# Side-chain edits in a minibinder against a pike C-type lectin domain

The target was a C-type lectin domain-containing protein from Esox lucius.

Target sequence: MNEHSFYWDLFSGKHKCPKRWFEFQSQCFLIDKTARTWREAEHHCVSLGRNLESEHDSNCYSGHLASVHNPEEFQFLQALTQTVSLPLWIGGSAQDGRWSWSDSSKFNYKNWAKGKPENFDPARRPCIQMNYGEKHRWNDATCGMKFLSLCSLRTE

Starting binder sequence: MNRELYTKVLVTQVAQQAEEEGGVDPKELLKEVLSSEEFIKEFAERYAEDEEVEEVAELFREMGEELKKQ

Predicted starting complex, target first:
Amino acid sequence: MNEHSFYWDLFSGKHKCPKRWFEFQSQCFLIDKTARTWREAEHHCVSLGRNLESEHDSNCYSGHLASVHNPEEFQFLQALTQTVSLPLWIGGSAQDGRWSWSDSSKFNYKNWAKGKPENFDPARRPCIQMNYGEKHRWNDATCGMKFLSLCSLRTE
Amino acid sequence: MNRELYTKVLVTQVAQQAEEEGGVDPKELLKEVLSSEEFIKEFAERYAEDEEVEEVAELFREMGEELKKQ
Repeated sequence: MNEHSFYWDLFSGKHKCPKRWFEFQSQCFLIDKTARTWREAEHHCVSLGRNLESEHDSNCYSGHLASVHNPEEFQFLQALTQTVSLPLWIGGSAQDGRWSWSDSSKFNYKNWAKGKPENFDPARRPCIQMNYGEKHRWNDATCGMKFLSLCSLRTE
Repeated sequence: MNRELYTKVLVTQVAQQAEEEGGVDPKELLKEVLSSEEFIKEFAERYAEDEEVEEVAELFREMGEELKKQ
């Protein structure tokens, strides 16, 4: 039996993510290495999805800052983001005392670092970072600070 | 080069593929794909920076050899 061709076509012929983007559970992830405010980072992730569509790729993408919904996803993203030494923006933000994801997915999972969210006040620290502290969990931060960011793409 | 990242990416992709196929043991699938030099090169080229591709491919060859001992 041809060992690699039995599974190779299933694997190699179904590339759902662009080159260098990391696939997990039907999403694609990439660290943007340019420091940006939270809002600039969200706009950049959106533009990445739009630009990949315009390159005549048969795949269509919707881009946002990443959301996190379960421990398995967190562990995968933790492995990816610990490759940099500083916290990164993800898509969580607060409005009217409620957290939400920029990709409109349900805010149904939390992984705050110890003592976080700190002084929860939407006017002061209404944006979420990951890769914070020794356990690389979440921190609330001022949205105007510039950090690297984690982009997510979904196929449409 | 971050060996933990590339190991995690590979194992996760193989586990996801085994689940999609149903009835496929992820460890056996991993052994099978890592016995293919073409798979190793394609996977490394897809995820690694150009400068790291060969180093990542070597990591996968090492993993495949370790799996054969089990």

All structures and outcomes here were computed, and none rests on a binding measurement.

## Contacts near target Phe22 and Phe24

The first variant combined two binder edits, Asn2 to Phe and Tyr47 to Gln. Asn2, in helix 1, had rested against target Thr83, and Tyr47, in helix 3, against target Phe22. Predicted affinity was far higher, and this variant became the current lead. Phe2 made no persistent contact, whereas Gln47 hydrogen-bonded to the backbone of target Trp21. That bond was a plausible source of the gain, although the paired edits could not be separated here.

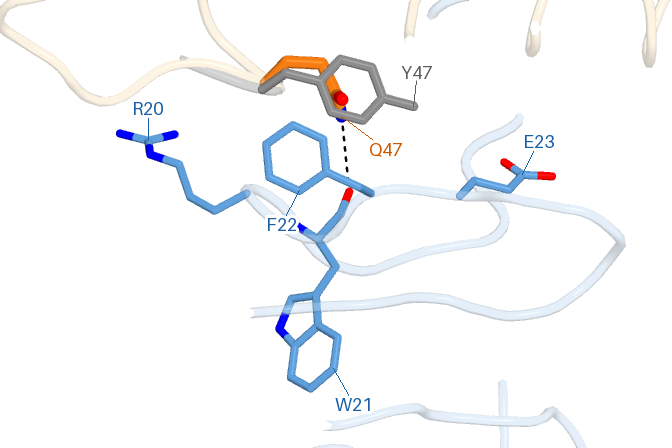
Tyr47 to Gln near target Trp21 and Phe22, with the old side chain in gray, the new one in orange and target residues in blue. In every panel, a dashed line is a polar contact in that particular model; the discussion ignores those that don't recur across predictions.

Binder Thr12 to Glu changed a helix 1 residue lying against target Phe24. The variant ranked worse than the current lead. Glu12 still touched Phe24, so the cost may have come from placing a charge beside an aromatic ring.

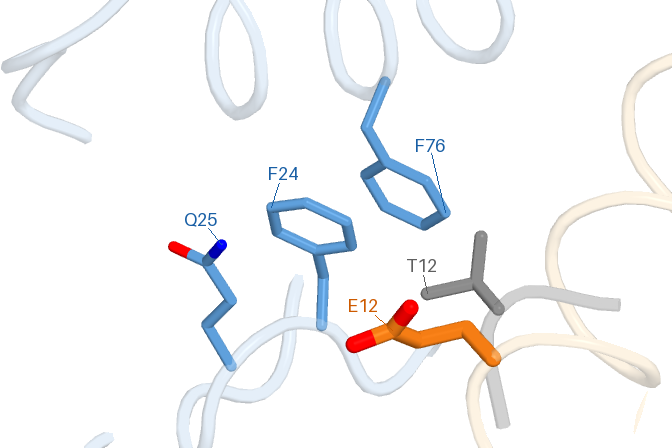
Thr12 to Glu beside target Phe24, Gln25 and Phe76.

## Helix 3 and the target's His15–Phe22 stretch

Val33 to Tyr and Arg46 to Asp were tested together. Binder Val33, in helix 2, had touched target Trp8. Binder Arg46 had lain along target His15 and Lys19 and hydrogen-bonded to His15 and the Cys17 backbone, while its own backbone bonded to that of target Arg20. Predicted affinity decreased sharply. Tyr33 reached target Phe11 and bonded to the Leu10 backbone, but Asp46 kept only the backbone link. Binder Leu5 also lost target Phe22, and binder Glu20 lost its salt bridge to target Lys16. Aspartate was probably too short for the loop, though either edit could have contributed.

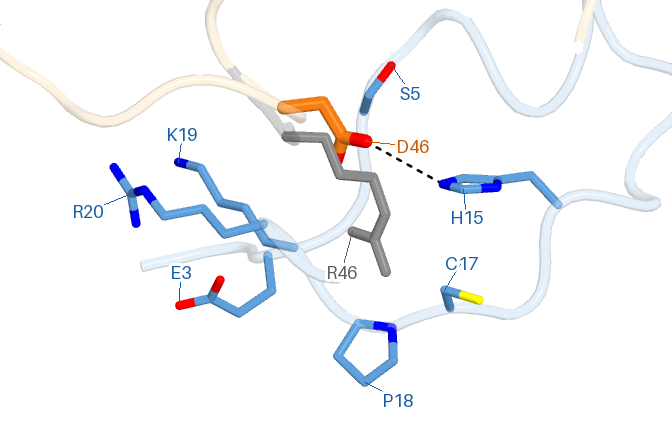
Arg46 to Asp at the target loop containing His15, Cys17, Lys19 and Arg20.

Binder Arg46 to Gln altered the same loop contacts on its own. Predicted affinity was about the same, and Arg46 was retained. Gln46 bonded to the backbones of target Cys17 and Pro18 and kept the Arg20 link. Binder Glu49 gained a salt bridge to target Arg20, while the Glu20 bridge disappeared. A neutral hydrogen-bond donor could apparently stand in for the positive charge.

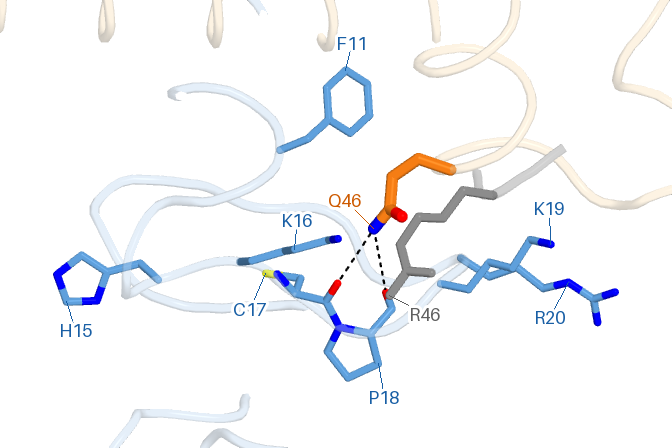
Arg46 to Gln near target His15, Cys17, Pro18 and Arg20.

Binder Gln47 to Leu replaced the amide bonded to the target Trp21 backbone. This variant ranked far worse. Leu47 settled against target Phe22, and contacts gained elsewhere, including the Glu49 salt bridge, did not compensate. The two side chains were similar in size, which suggested that the hydrogen bond mattered more than nonpolar packing.

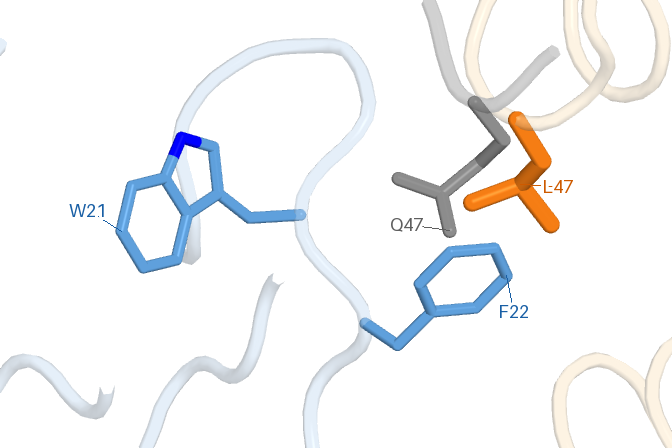
Gln47 to Leu beside target Trp21 and Phe22.

## Helix 1 and the target helices

Binder Lys8, which lay across target Phe76 and Ala79, was changed to Met. Predicted affinity was essentially unchanged, and the current lead stood. Met8 preserved both contacts, implying that lysine contributed through its long hydrocarbon chain more than its charge.

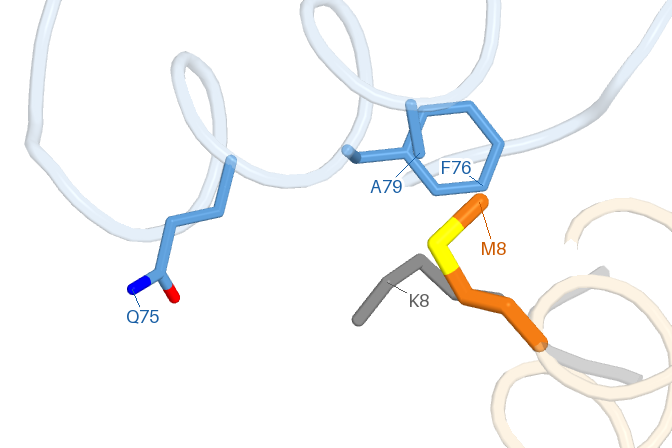
Lys8 to Met beside target Gln75, Phe76 and Ala79.

Binder Lys8 to His put a ring at the same site. Predicted affinity was lower. His8 touched target Phe76 but missed Ala79, probably because the shorter, stiffer side chain could not span both.

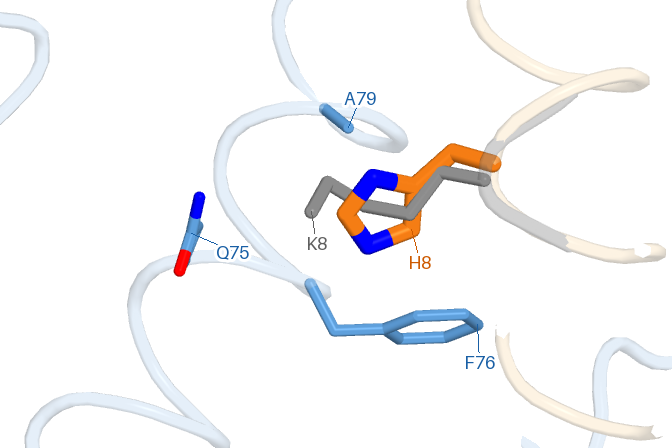
Lys8 to His beside target Gln75, Phe76 and Ala79.

Farther along helix 1, binder Gln17 to Lys changed a residue in contact with target Phe11. Predicted affinity increased, and the edit entered the current lead. Lys17 lay against target Leu10. No salt bridge appeared, so its longer chain may simply have covered this nonpolar patch better.

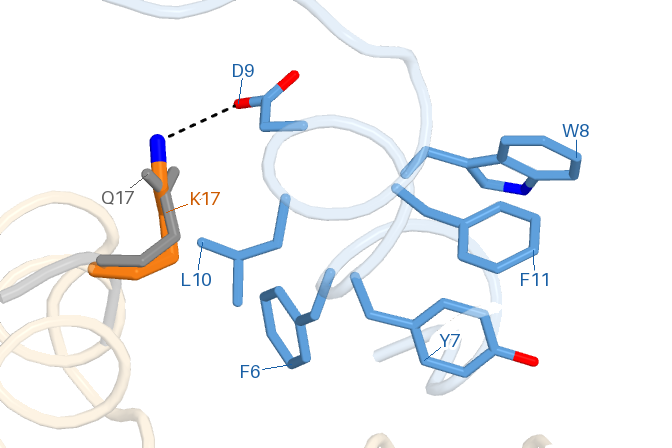
Gln17 to Lys near target Asp9, Leu10 and Phe11.

Binder Lys8 to Ser shortened the side chain spanning target Phe76 and Ala79. The variant ranked far worse than the current lead. Ser8 only grazed Phe76. Across Met, His and Ser, the penalty grew as coverage shrank, consistent with a need for length.

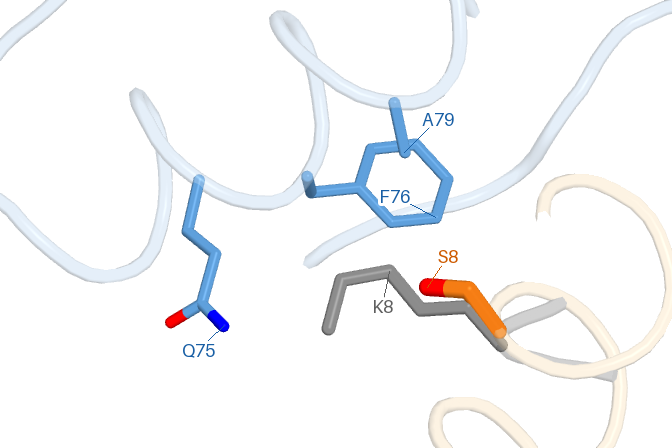
Lys8 to Ser beside target Gln75, Phe76 and Ala79.

## Helices 2 and 3 and their neighbours

Glu45 to Asn was paired with Gln47 to Met in binder helix 3. Glu45 had brushed target Lys19, and Gln47 had bonded to the target Trp21 backbone. Predicted affinity was much lower. Asn45 made only marginal contact with target Lys19 and Arg20, while Met47 exchanged the hydrogen bond for packing against target Phe22. New contacts with target Tyr7 and Trp8 did not offset the loss. The result resembled that of Leu47, although Asn45 may have shared the cost.

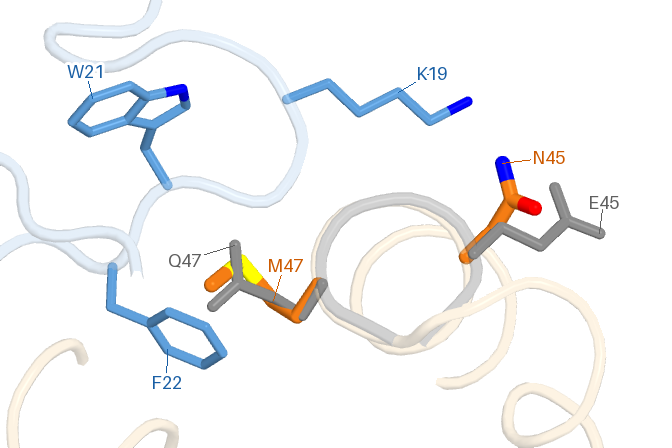
Gln47 to Met and Glu45 to Asn near target Lys19, Trp21 and Phe22.

Another variant joined binder Gln13 to Met with Glu32 to Arg. In the current lead, Gln13 of helix 1 scarcely reached target Glu23, and Glu32 of helix 2 sat near the like-charged target Glu3. The pair ranked worse. Met13 contacted target Phe11, Arg32 contacted target Tyr7, and binder Met1 reached target Gln82. These added contacts did not explain the decline.

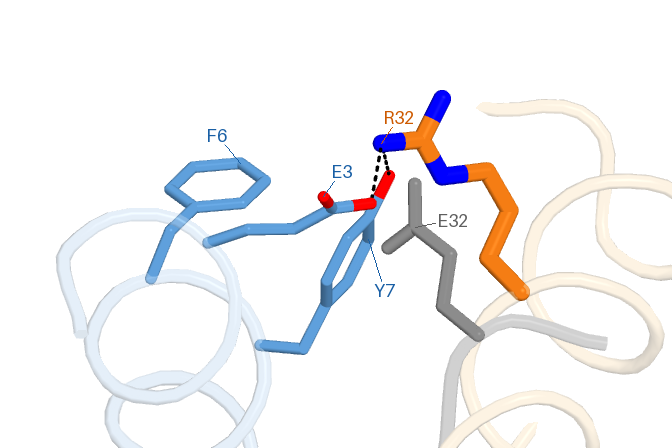
Glu32 to Arg near target Glu3, Phe6 and Tyr7.

Binder Gln47 to Thr and Ala48 to Tyr changed the end of helix 3 and the following loop. Gln47 had bonded to the target Trp21 backbone, and the backbone of Ala48 to target Arg20. Predicted affinity decreased greatly. Both bonds gave way to packing against target Phe22. Binder Leu5 and Tyr6 lost that ring, and binder Lys8 lost target Ala79. Tyr48 may have crowded helix 1, but its effect could not be separated from the loss of Gln47.

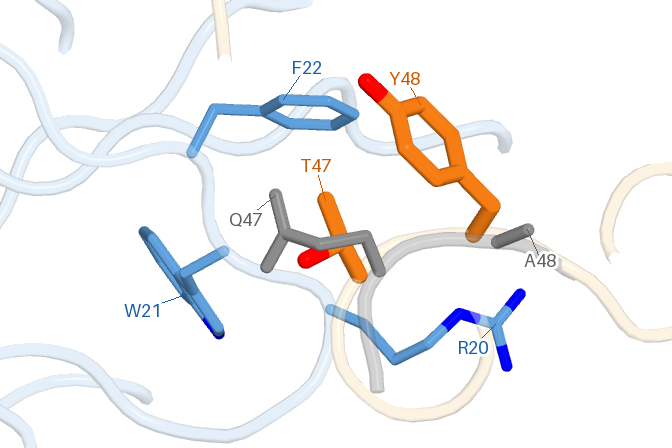
Gln47 to Thr and Ala48 to Tyr near target Arg20, Trp21 and Phe22.

Binder Arg46 to Ala truncated the side chain that engaged target His15, Cys17 and Lys19. Predicted affinity was far lower. Only the backbone bond to target Arg20 survived at this position. Together with the tolerance of Gln, this suggested that the loop needed a side chain able to reach it and donate hydrogen bonds.

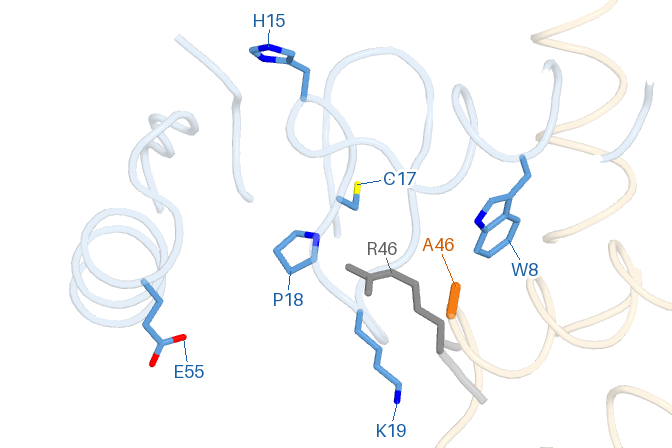
Arg46 to Ala near target His15, Cys17, Pro18 and Lys19.

## Along the length of helix 1

Binder Glu21 to Asp shortened a residue resting on target Phe6. The variant ranked worse. Asp21 left Phe6 and only skimmed target Leu10. Binder Leu5 lost target Thr83, although binder Phe43 gained target Phe11. With the charge conserved, reduced reach was the likely cause.

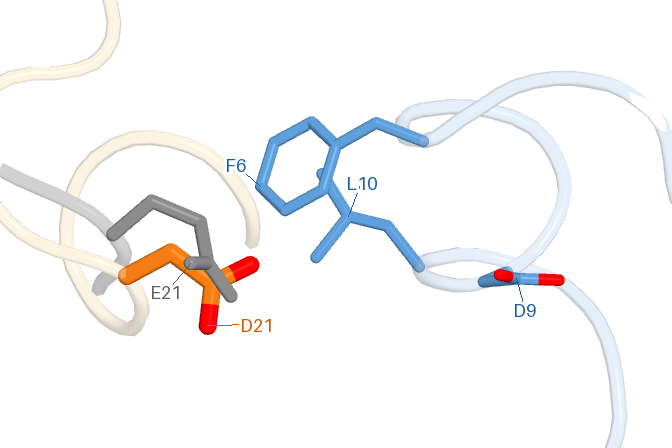
Glu21 to Asp near target Phe6, Asp9 and Leu10.

Binder Phe2, which touched target Thr83 in the current lead, was changed to Val. Predicted affinity stayed about level, and Phe2 was kept. Val2 had no lasting contact, while binder Met1 reached target Gln82. The ring therefore appeared dispensable, which pointed further to Gln47 as the source of the first variant's gain.

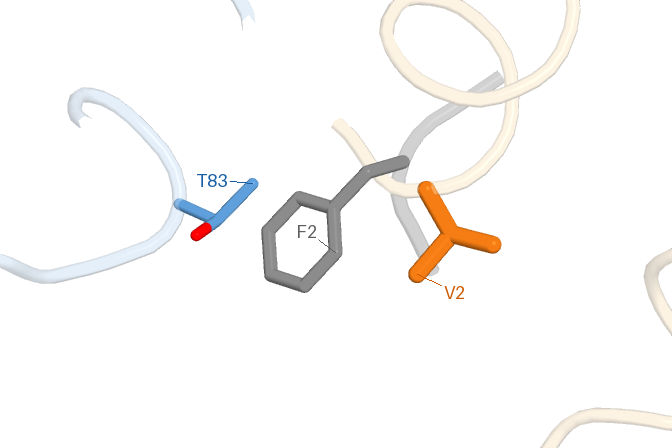
Phe2 to Val beside target Thr83.

Binder Gln13 to Asn shortened the amide that had only a slight contact with target Glu23. Predicted affinity was higher, and the variant became the current lead. Asn13 hydrogen-bonded to the Glu23 backbone, as Gln13 had in the starting design. The shorter, less flexible side chain may have held that bond more consistently.

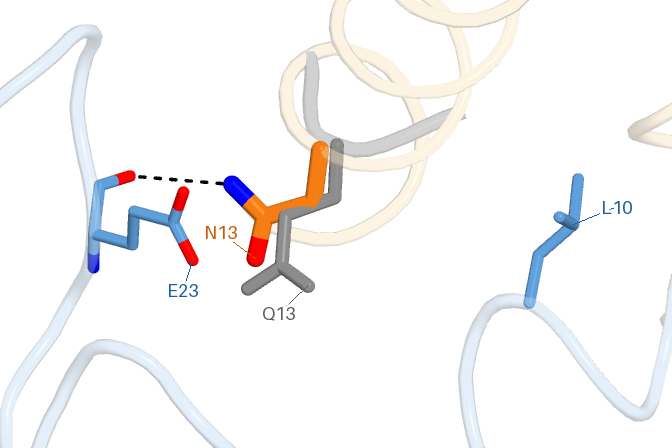
Gln13 to Asn near target Leu10 and Glu23.

## The interface as a whole

The best design carried Asn2 to Phe, Gln13 to Asn, Gln17 to Lys and Tyr47 to Gln. It ranked far better than the starting design, and its interface was predicted with confidence.

Final binder sequence: MFRELYTKVLVTNVAQKAEEEGGVDPKELLKEVLSSEEFIKEFAERQAEDEEVEEVAELFREMGEELKKQ

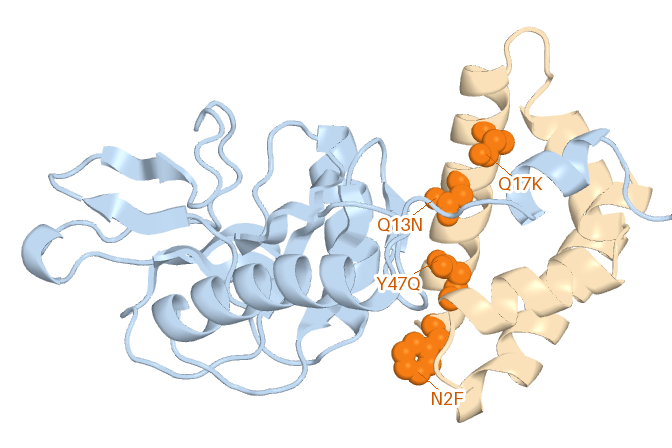
The final complex, with the target in pale blue, the binder in pale orange and side chains differing from the start as orange spheres.

The predictions favored hydrogen bonds to the target's exposed backbone: from Gln at binder position 47 to Trp21, from Asn at 13 to Glu23, and from Arg or Gln at 46 to the loop around Cys17. Binder Gln16, Ala48, Glu20 and Asp50 added polar contacts with target Gln25, Arg20 and Lys16, though none was edited alone.

On the nonpolar surface, the predictions favored a long, flexible Lys or Met at binder position 8 across target Phe76 and Ala79, and Lys at 17 over target Leu10 and Phe11. Thr was preferred to Glu at 12, and Glu to Asp at 21, while position 2 accepted Phe or Val. Binder Leu5, Tyr6 and Val9 covered target Phe22 but were not varied.

The changes to avoid, on these predictions, were short side chains at binder positions 8 and 46, a negative charge beside target Phe24, and any exchange of the Gln47 hydrogen bond for packing against target Phe22.